The target was an MmcQ/YjbR family DNA-binding protein from Bacillota, possibly a single domain of it.

Target sequence: MLRHRHNRKWFAVVMEVPRCKLHLEGEGTVDVLNLKCEPLMIGPLRHEPGVLPAYHMNKEHWITILLDSPFPPETIRSLLDLSFDLTR

Starting nanobody (VHH), numbered sequentially along the chain: EVQLVESGGGLVQPGGSLRLSCAASGRTDDIEFMAWFRQAPGQEREFVAGILLPSGFPLYADSVRGRFTNSRDNSKNTLYLQMNSLRAEDTAVYYCAAKPGYDRRTRRPTGKNAYWGQGTLVTVSS

In silico complex, binder last:
């Protein structure tokens, strides 16, 4: 879980989540990353493999990324930077 | 202090193609997202396509997915929108937008929402 020091706002939350809670097939858990996003980006991002509606976060301002997915790591870094800057 | 200038709009028949350009100038190094929006008369502005920076990852609205392709030139100062298989419902004023992020030079948040261009009109009509 990542939080800004100066205002203590969260910008990234890593969780281990049961697959059933995410409506995924199979047993066990998966690792996810929750990121804050501009609302206009959420719809388009949710079309991408490995991106889900926010889990345990406001769905209008957050997305959930499956870390074991084809979603590109360099894109995750870009989204992390955006979340970090958005919450400053 | 980013200026955005759109060009390439015009009149085209259904099924045709157009290529829009958005030239960005000013302090472009801190831009984290660039996008195209459109607004038809009497409608709200809607997202069309975007690109995350610096990764270059493209995003598309459902209505244009598979028909429109965004890209950047090598200088990273110009965003393009290639619009193929155009339909009457694509008629709108198209706006370029740029979302600044953290200003690495000053180490302070920019605080600004988005920079917008003036728009370029696309008309799809027989």
């Amino acid at each position: 879980m990542l939080r800004h020091r100066h205002n203590r706002k969260w910008f990234a939350v890593v969780m281990e989540v049961p697959r059933c809670k995410l409506h995924l097939e199979g047993e066990g858990t998966v690792d996810v990353l929750n990121l804050k996003c501009e609302p206009l980006m959420i719809g388009p991002l949710r079309h991408e493999p490995g991106v889900l509606p926010a889990y345990h976060m406001n769905k209008e301002h957050w997305i959930t990324i499956l870390l074991d997915s084809p979603f590109p790591p360099e894109t995750i870094r870009s989204l992390l930077d955006l979340s970090f800057d958005l919450t400053r | 202090e980013v200026q955005l200038v759109e060009s390439g709009g015009g009149l085209v028949q259904p099924g045709g193609s157009l290529r829009l350009s958005c030239a960005a100038s000013g302090r472009t190094d801190d831009i984290e997202f660039m996008a195209w929006f459109r607004q038809a008369p009497g409608q709200e502005r809607e997202f069309v396509a975007g690109i995350l920076l610096p990764s270059g990852f493209p995003l598309y609205a459902d209505s244009v997915r598979g028909r429109f392709t965004n890209s950047r030139d090598n200088s990273k100062n110009t965003l393009y929108l290639q619009m193929n298989s155009l339909r009457a419902e694509d008629t709108a004023v198209y706006y370029c937008a740029a979302k600044p992020g953290y200003d690495r030079r000053t180490r302070r948040p920019t605080g600004k929402n988005a920079y917008w261009g003036q728009g370029t009109l696309v008309t799809v009509s027989s």

All structures and effects on binding described here were computed, not measured.

The first mutation, Y102W in CDR3, rendered the binder neither more nor less potent in the prediction. The tyrosine had rested against target D85 and R88, and the tryptophan kept that arrangement while extending to target F84. The extra aromatic surface apparently added little, and the starting design remained the parent sequence.

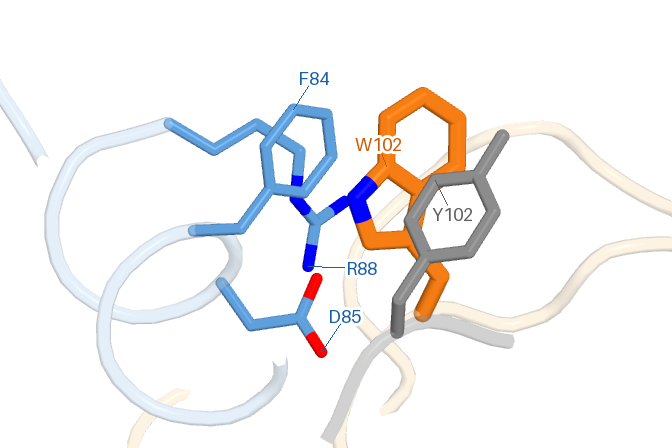
Y102W is shown with target F84, D85 and R88, with the old side chain in gray, the new one in orange and target residues in blue. These views use one predicted model apiece and draw its polar contacts as dashes; the text goes by what most predictions agree on, which may be fewer bonds.

For this binder, L59K in CDR2 was predicted to hinder binding severely. The leucine had lain against P44 and L45 on a target helix, whereas the mutant could not be placed on the target with confidence. The likely problem was the cost of bringing a charged amine onto a nonpolar patch.

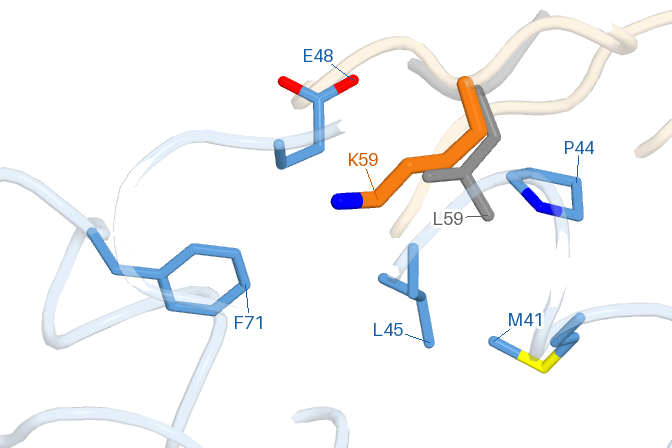
L59K is shown with target M41, P44, L45, E48 and F71.

With S55A in CDR2, the binder was expected to bind better. Serine and alanine both sat against target E74, so the contacts did not explain the gain. One possibility is that the hydroxyl had been giving up water without finding a good hydrogen bond in return. This mutant became the parent sequence.

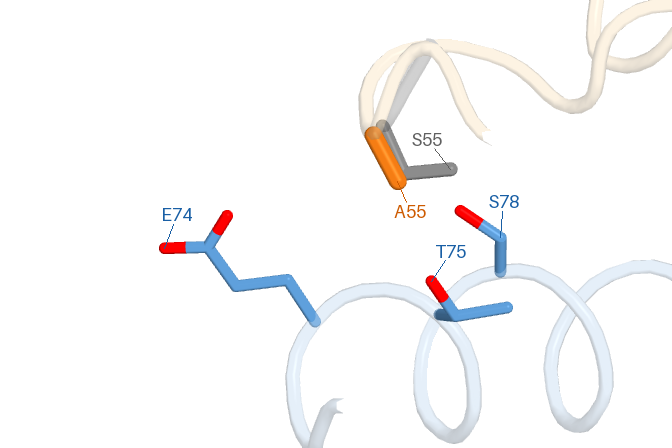
S55A is shown beside target E74, T75 and S78.

F57L, also in CDR2, lowered the binder's predicted potency. The phenyl ring had spanned target E48, F71, P72 and T75, but leucine reached only E48 and T75. Binder A55 picked up a contact with target T75, which seemingly could not make up for losing the ring's fit against the aromatic and proline side chains of the target loop. F57 was kept.

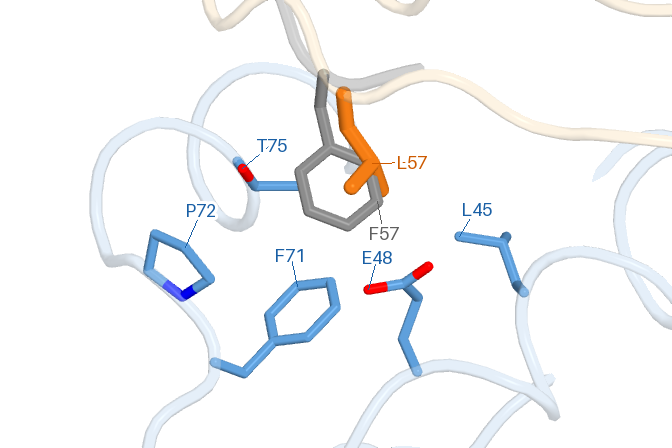
F57L is shown among target L45, E48, F71, P72 and T75.

L59E greatly hindered computed binding. In the parent sequence, this leucine touched target M41, P44 and L45, and with glutamate there was no reliable model of the complex. Since both charges had now fared badly here, I read the penalty as a loss of hydrophobic packing more than as repulsion from any particular target residue.

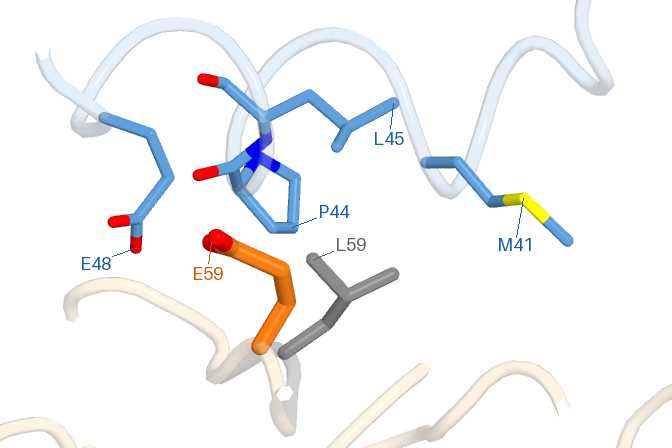
L59E is overlaid on the parent's pose, with target M41, P44, L45 and E48.

When P109Q was made in CDR3, the binder was predicted to bind about equally well. Proline had leaned on target R88, while glutamine found no lasting partner. That suggested the contact was worth little, and the parent sequence stayed as it was.

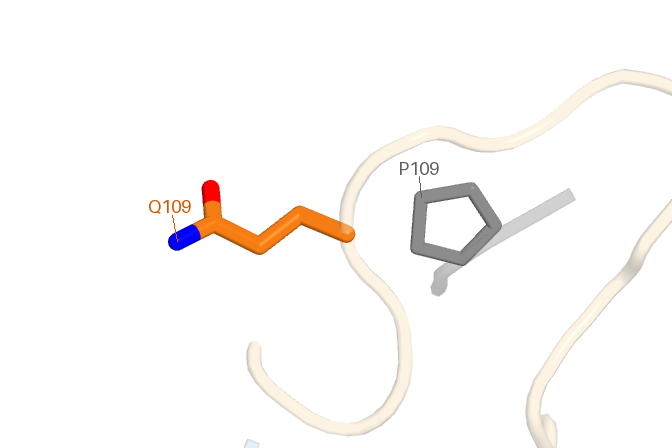
P109Q is shown with the earlier binder laid onto the mutant's pose and no target residue near enough to draw.

E32D+Y102Q, in CDR1 and CDR3, rendered the binder less potent in the model. Binder E32 had touched target D81 and L82, with its charge uncomfortably near D81 and D85. Aspartate retained the L82 contact but still held a negative charge near D85. At binder position 102, glutamine only grazed target D85, as tyrosine did in this parent. Elsewhere, binder L59 lost target M41 and binder D62 settled against target H47. Neither mutation could be blamed alone, and neither was kept.

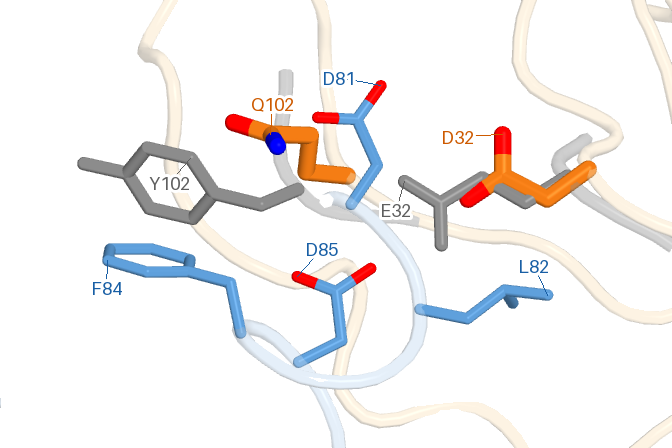
E32D+Y102Q is shown with target D81, L82, F84 and D85.

T110S in CDR3 was computed to be binding-neutral. Neither threonine nor serine engaged the target consistently, so removing a methyl group presumably left the interface with nothing to gain or lose. The mutation was not carried forward.

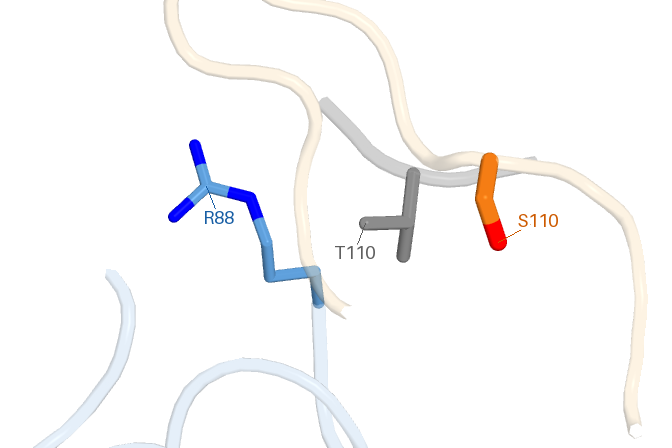
T110S is shown with target R88.

With L53F in CDR2, the binder was expected to bind worse, and the leucine stayed. Either residue hydrogen-bonded to target S78 through the backbone. The mutant even gained framework contacts, with binder D62 against target H47 and binder R65 in a salt bridge with target E48, so the contacts offered no explanation for the decline.

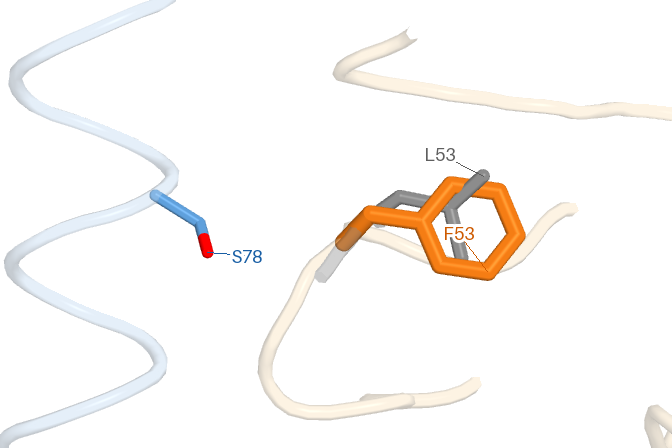
L53F is shown beside target S78.

F33A in CDR1 left the binder with lower predicted potency. The ring had covered target L40 and M41, and alanine was too short to keep hold of either. Binder L52 also lost target M41, and binder K99 lost its salt bridge to target E38. The phenylalanine therefore seemed both to bury hydrophobic surface and to help seat its neighbors.

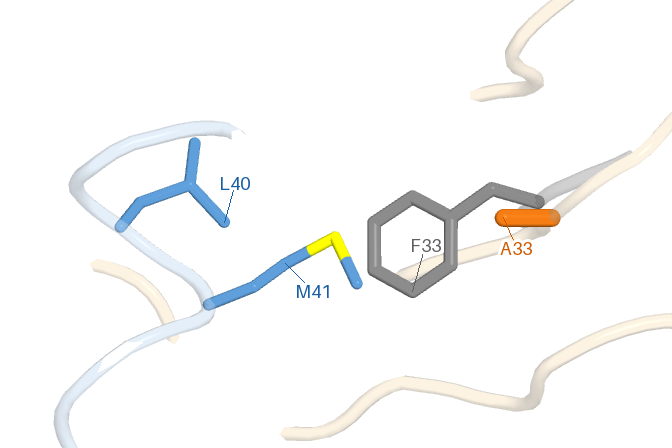
F33A is shown with target L40 and M41.

At the same position, F33K hindered modelled binding. Lysine still touched target M41 and formed a salt bridge with target E38, but it gave up target L40, and binder K99 again lost its bridge to E38. In effect, the mutant appeared to trade one ion pair for another at the price of the aromatic packing. F33 remained in the parent sequence.

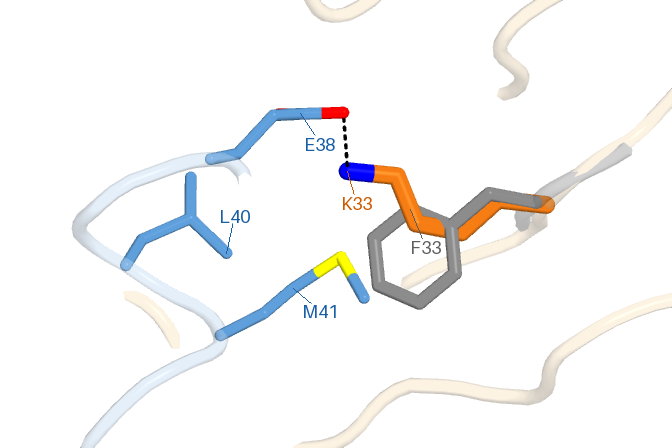
F33K is shown with target E38, L40 and M41.

When F57W+Y102T was made, the binder was predicted to bind worse. Locally things looked attractive: tryptophan kept the phenylalanine's partners and added a hydrogen bond to target E48, while threonine hydrogen-bonded to target D85. Binder A55 and D62 also gained contacts with target T75 and H47, respectively. However, binder F33 and F47 both came away from target L40, and binder L52 from target M41. The new polar bonds probably did not repay that lost hydrophobic packing, although the responsible mutation could not be singled out. The pair was dropped.

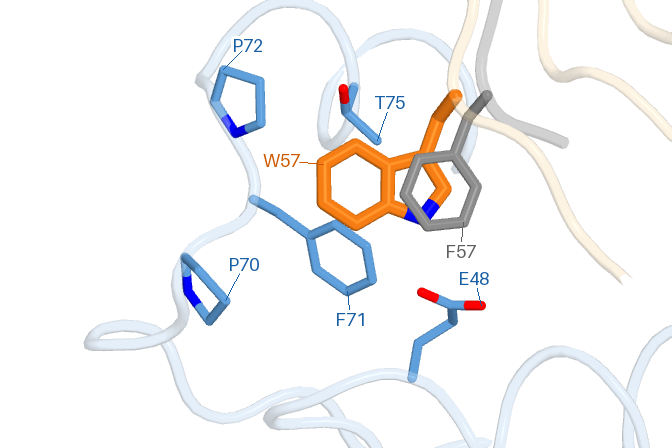
F57W is shown among target E48, P70, F71, P72 and T75.

E32L+K99R, in CDR1 and CDR3, rendered the binder more potent in the prediction. Leucine removed the negative charge beside target D81 and D85 and lay against both, as well as L82. Arginine preserved the lysine's salt bridge to target E38, bridged to D85 too, and ran along target L82 and L86. Binder A55 also gained target T75. Relief of repulsion and a broader cationic group both plausibly suited this acidic, partly hydrophobic surface, but their contributions were not separated. The double mutant became the parent sequence, retaining S55A.

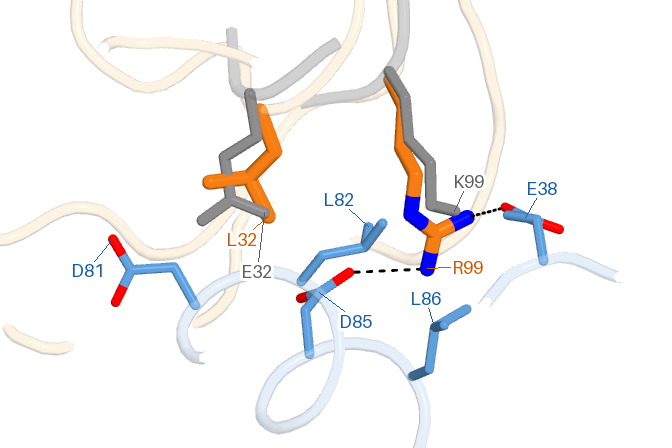
E32L+K99R is shown with target E38, D81, L82, D85 and L86.

For this new parent, L32W+F33R was predicted to hinder binding and was not kept. Tryptophan met the same target residues as leucine, D81, L82 and D85. Arginine behaved much as lysine had at position 33, pairing with target E38 and touching M41 while abandoning L40. Binder A55 lost target T75 and its backbone hydrogen bond to S78, though binder F47 and D62 gained target P44 and H47. Loss of the phenyl ring fitted the earlier results as a cause, but the tryptophan may have contributed.

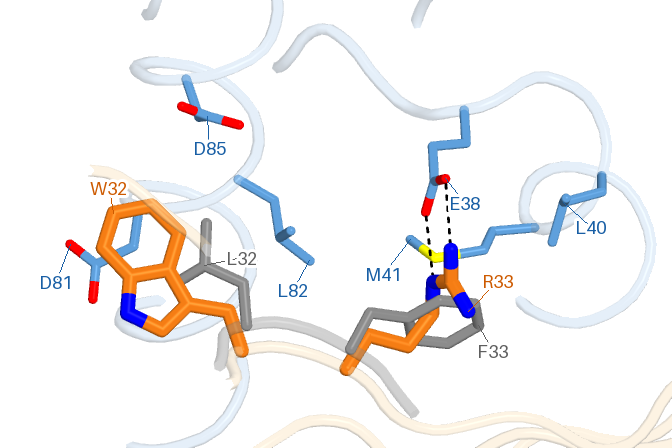
L32W+F33R is shown with target E38, L40, M41, D81, L82 and D85.

With A55Y+F57M in CDR2, the binder was expected to bind far worse. Alanine had nestled against target E74 and T75 with a backbone hydrogen bond to S78, and tyrosine retained only E74. Methionine kept target E48 and T75 but exchanged P72 for F71. Further off, binder L32 lost target D85, while binder F47 and Y102 gained target P44 and F84. The bulky tyrosine may have held the loop off the helix, and methionine may have been a poor substitute for a flat ring, but the effects could not be disentangled. Both mutations were discarded.

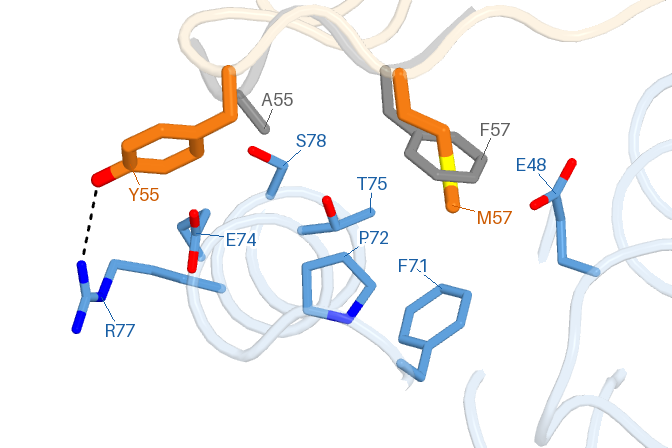
A55Y+F57M is shown with target E48, F71, P72, E74, T75, R77 and S78.

A114Y in CDR3 raised the binder's predicted potency. Alanine had made no persistent contact, whereas tyrosine reached across to lie against target E38, the salt-bridge partner of binder R99. The larger side chain probably extended the interface without costing any existing contact. It joined the parent sequence.

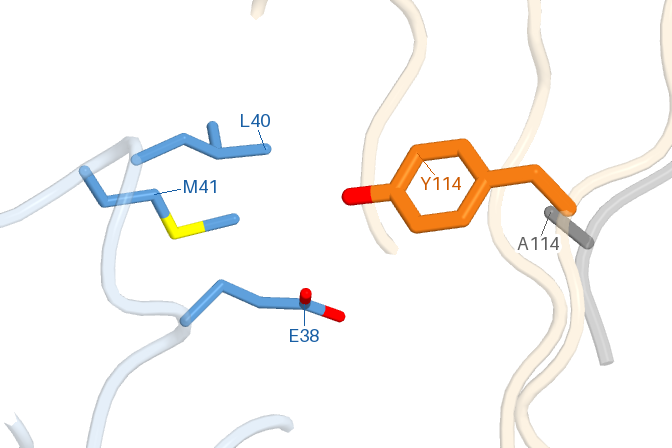
A114Y is shown with target E38, L40 and M41.

D103N in CDR3 was binding-neutral in the calculation and was not retained. Removing a negative charge might seem useful against an acidic site, but neither aspartate nor asparagine held a contact with the target. The charge was presumably too far away to matter.

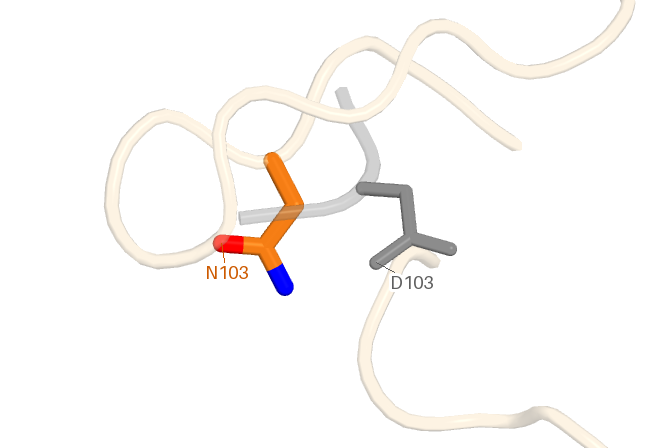
D103N is shown with no target residue near enough to draw.

When G111R was made in CDR3, the binder was predicted to bind about as well as before. Glycine had just brushed target D85, and arginine formed no stable interaction with that carboxylate or anything else on the target. A positive charge without a partner apparently brought no benefit, and the glycine stayed.

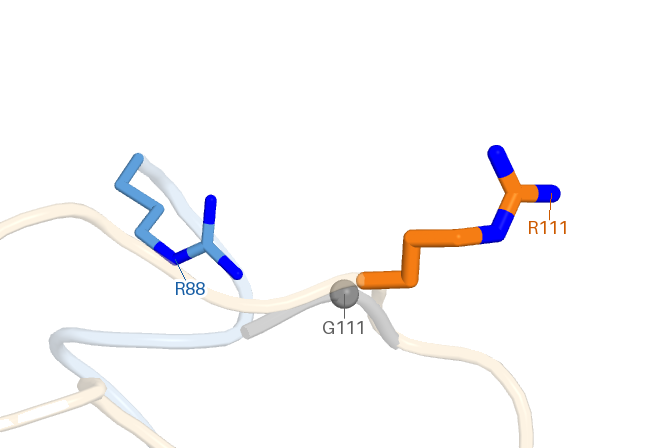
G111R is shown with target R88.

L52R in CDR2 rendered the binder far less potent in the prediction. Leucine had sat against target M41 and L79, and the arginine mutant gave no trustworthy binding orientation. Despite the acidic residues nearby, this spot was hydrophobic, and it probably could not accommodate a long, charged side chain. The mutation was rejected.

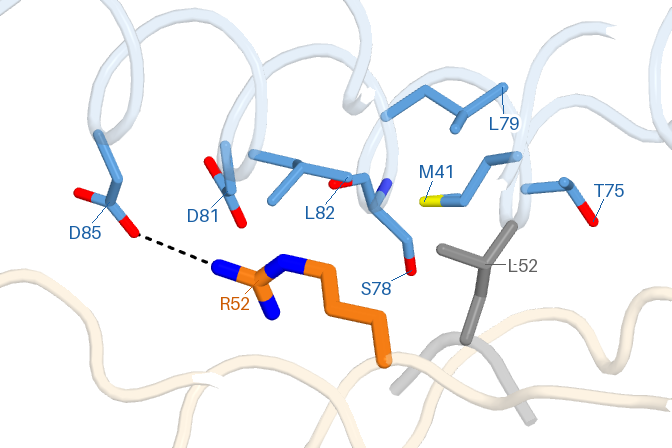
L52R is shown with target M41, T75, S78, L79, D81, L82 and D85.

The best design overall carried E32L+S55A+K99R+A114Y. It was predicted to bind far better than the starting nanobody, and its interface was modelled with confidence.

Final sequence: EVQLVESGGGLVQPGGSLRLSCAASGRTDDILFMAWFRQAPGQEREFVAGILLPAGFPLYADSVRGRFTNSRDNSKNTLYLQMNSLRAEDTAVYYCAARPGYDRRTRRPTGKNYYWGQGTLVTVSS

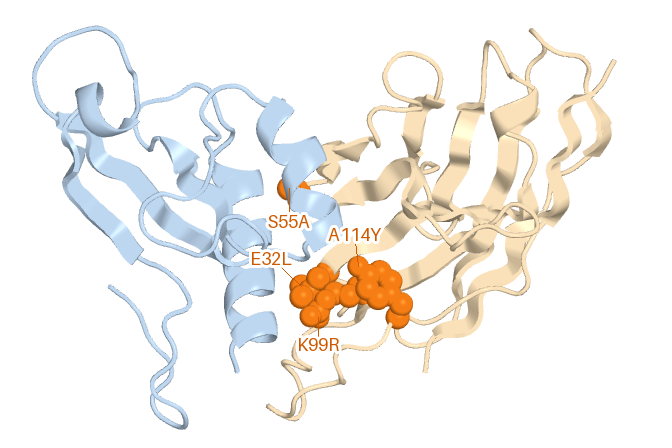
The final complex is shown with the target in pale blue, the binder in pale orange and the side chains of E32L+S55A+K99R+A114Y as orange spheres.

Taken together, the predictions favored a binder that kept the target's hydrophobic surface covered. That meant F33 on target L40 and M41, backed by framework F37 and F47 on L40, along with binder L52 on target M41 and L79, and binder L59 on target M41, P44 and L45. Beside this core, they favored phenylalanine at binder position 57, against target E48, P72 and T75, and a small alanine at 55, where the CDR2 backbone hydrogen-bonded to target S78. Facing the target's acidic E38, D81 and D85, they preferred the combination of an uncharged leucine at binder position 32 and an arginine at 99, with tyrosine at 114 adding cover over E38.

The predictions argued most strongly against charged replacements for binder L52 and L59, and against the pairing of a bulky residue at 55 with loss of the ring at 57. They also disfavored phenylalanine at 53, and exchanging hydrophobic packing on target L40 and M41 for salt bridges or hydrogen bonds. The single mutations at binder positions 102, 103, 109, 110 and 111 made little difference to predicted binding, so that stretch of CDR3 appeared to have little to offer.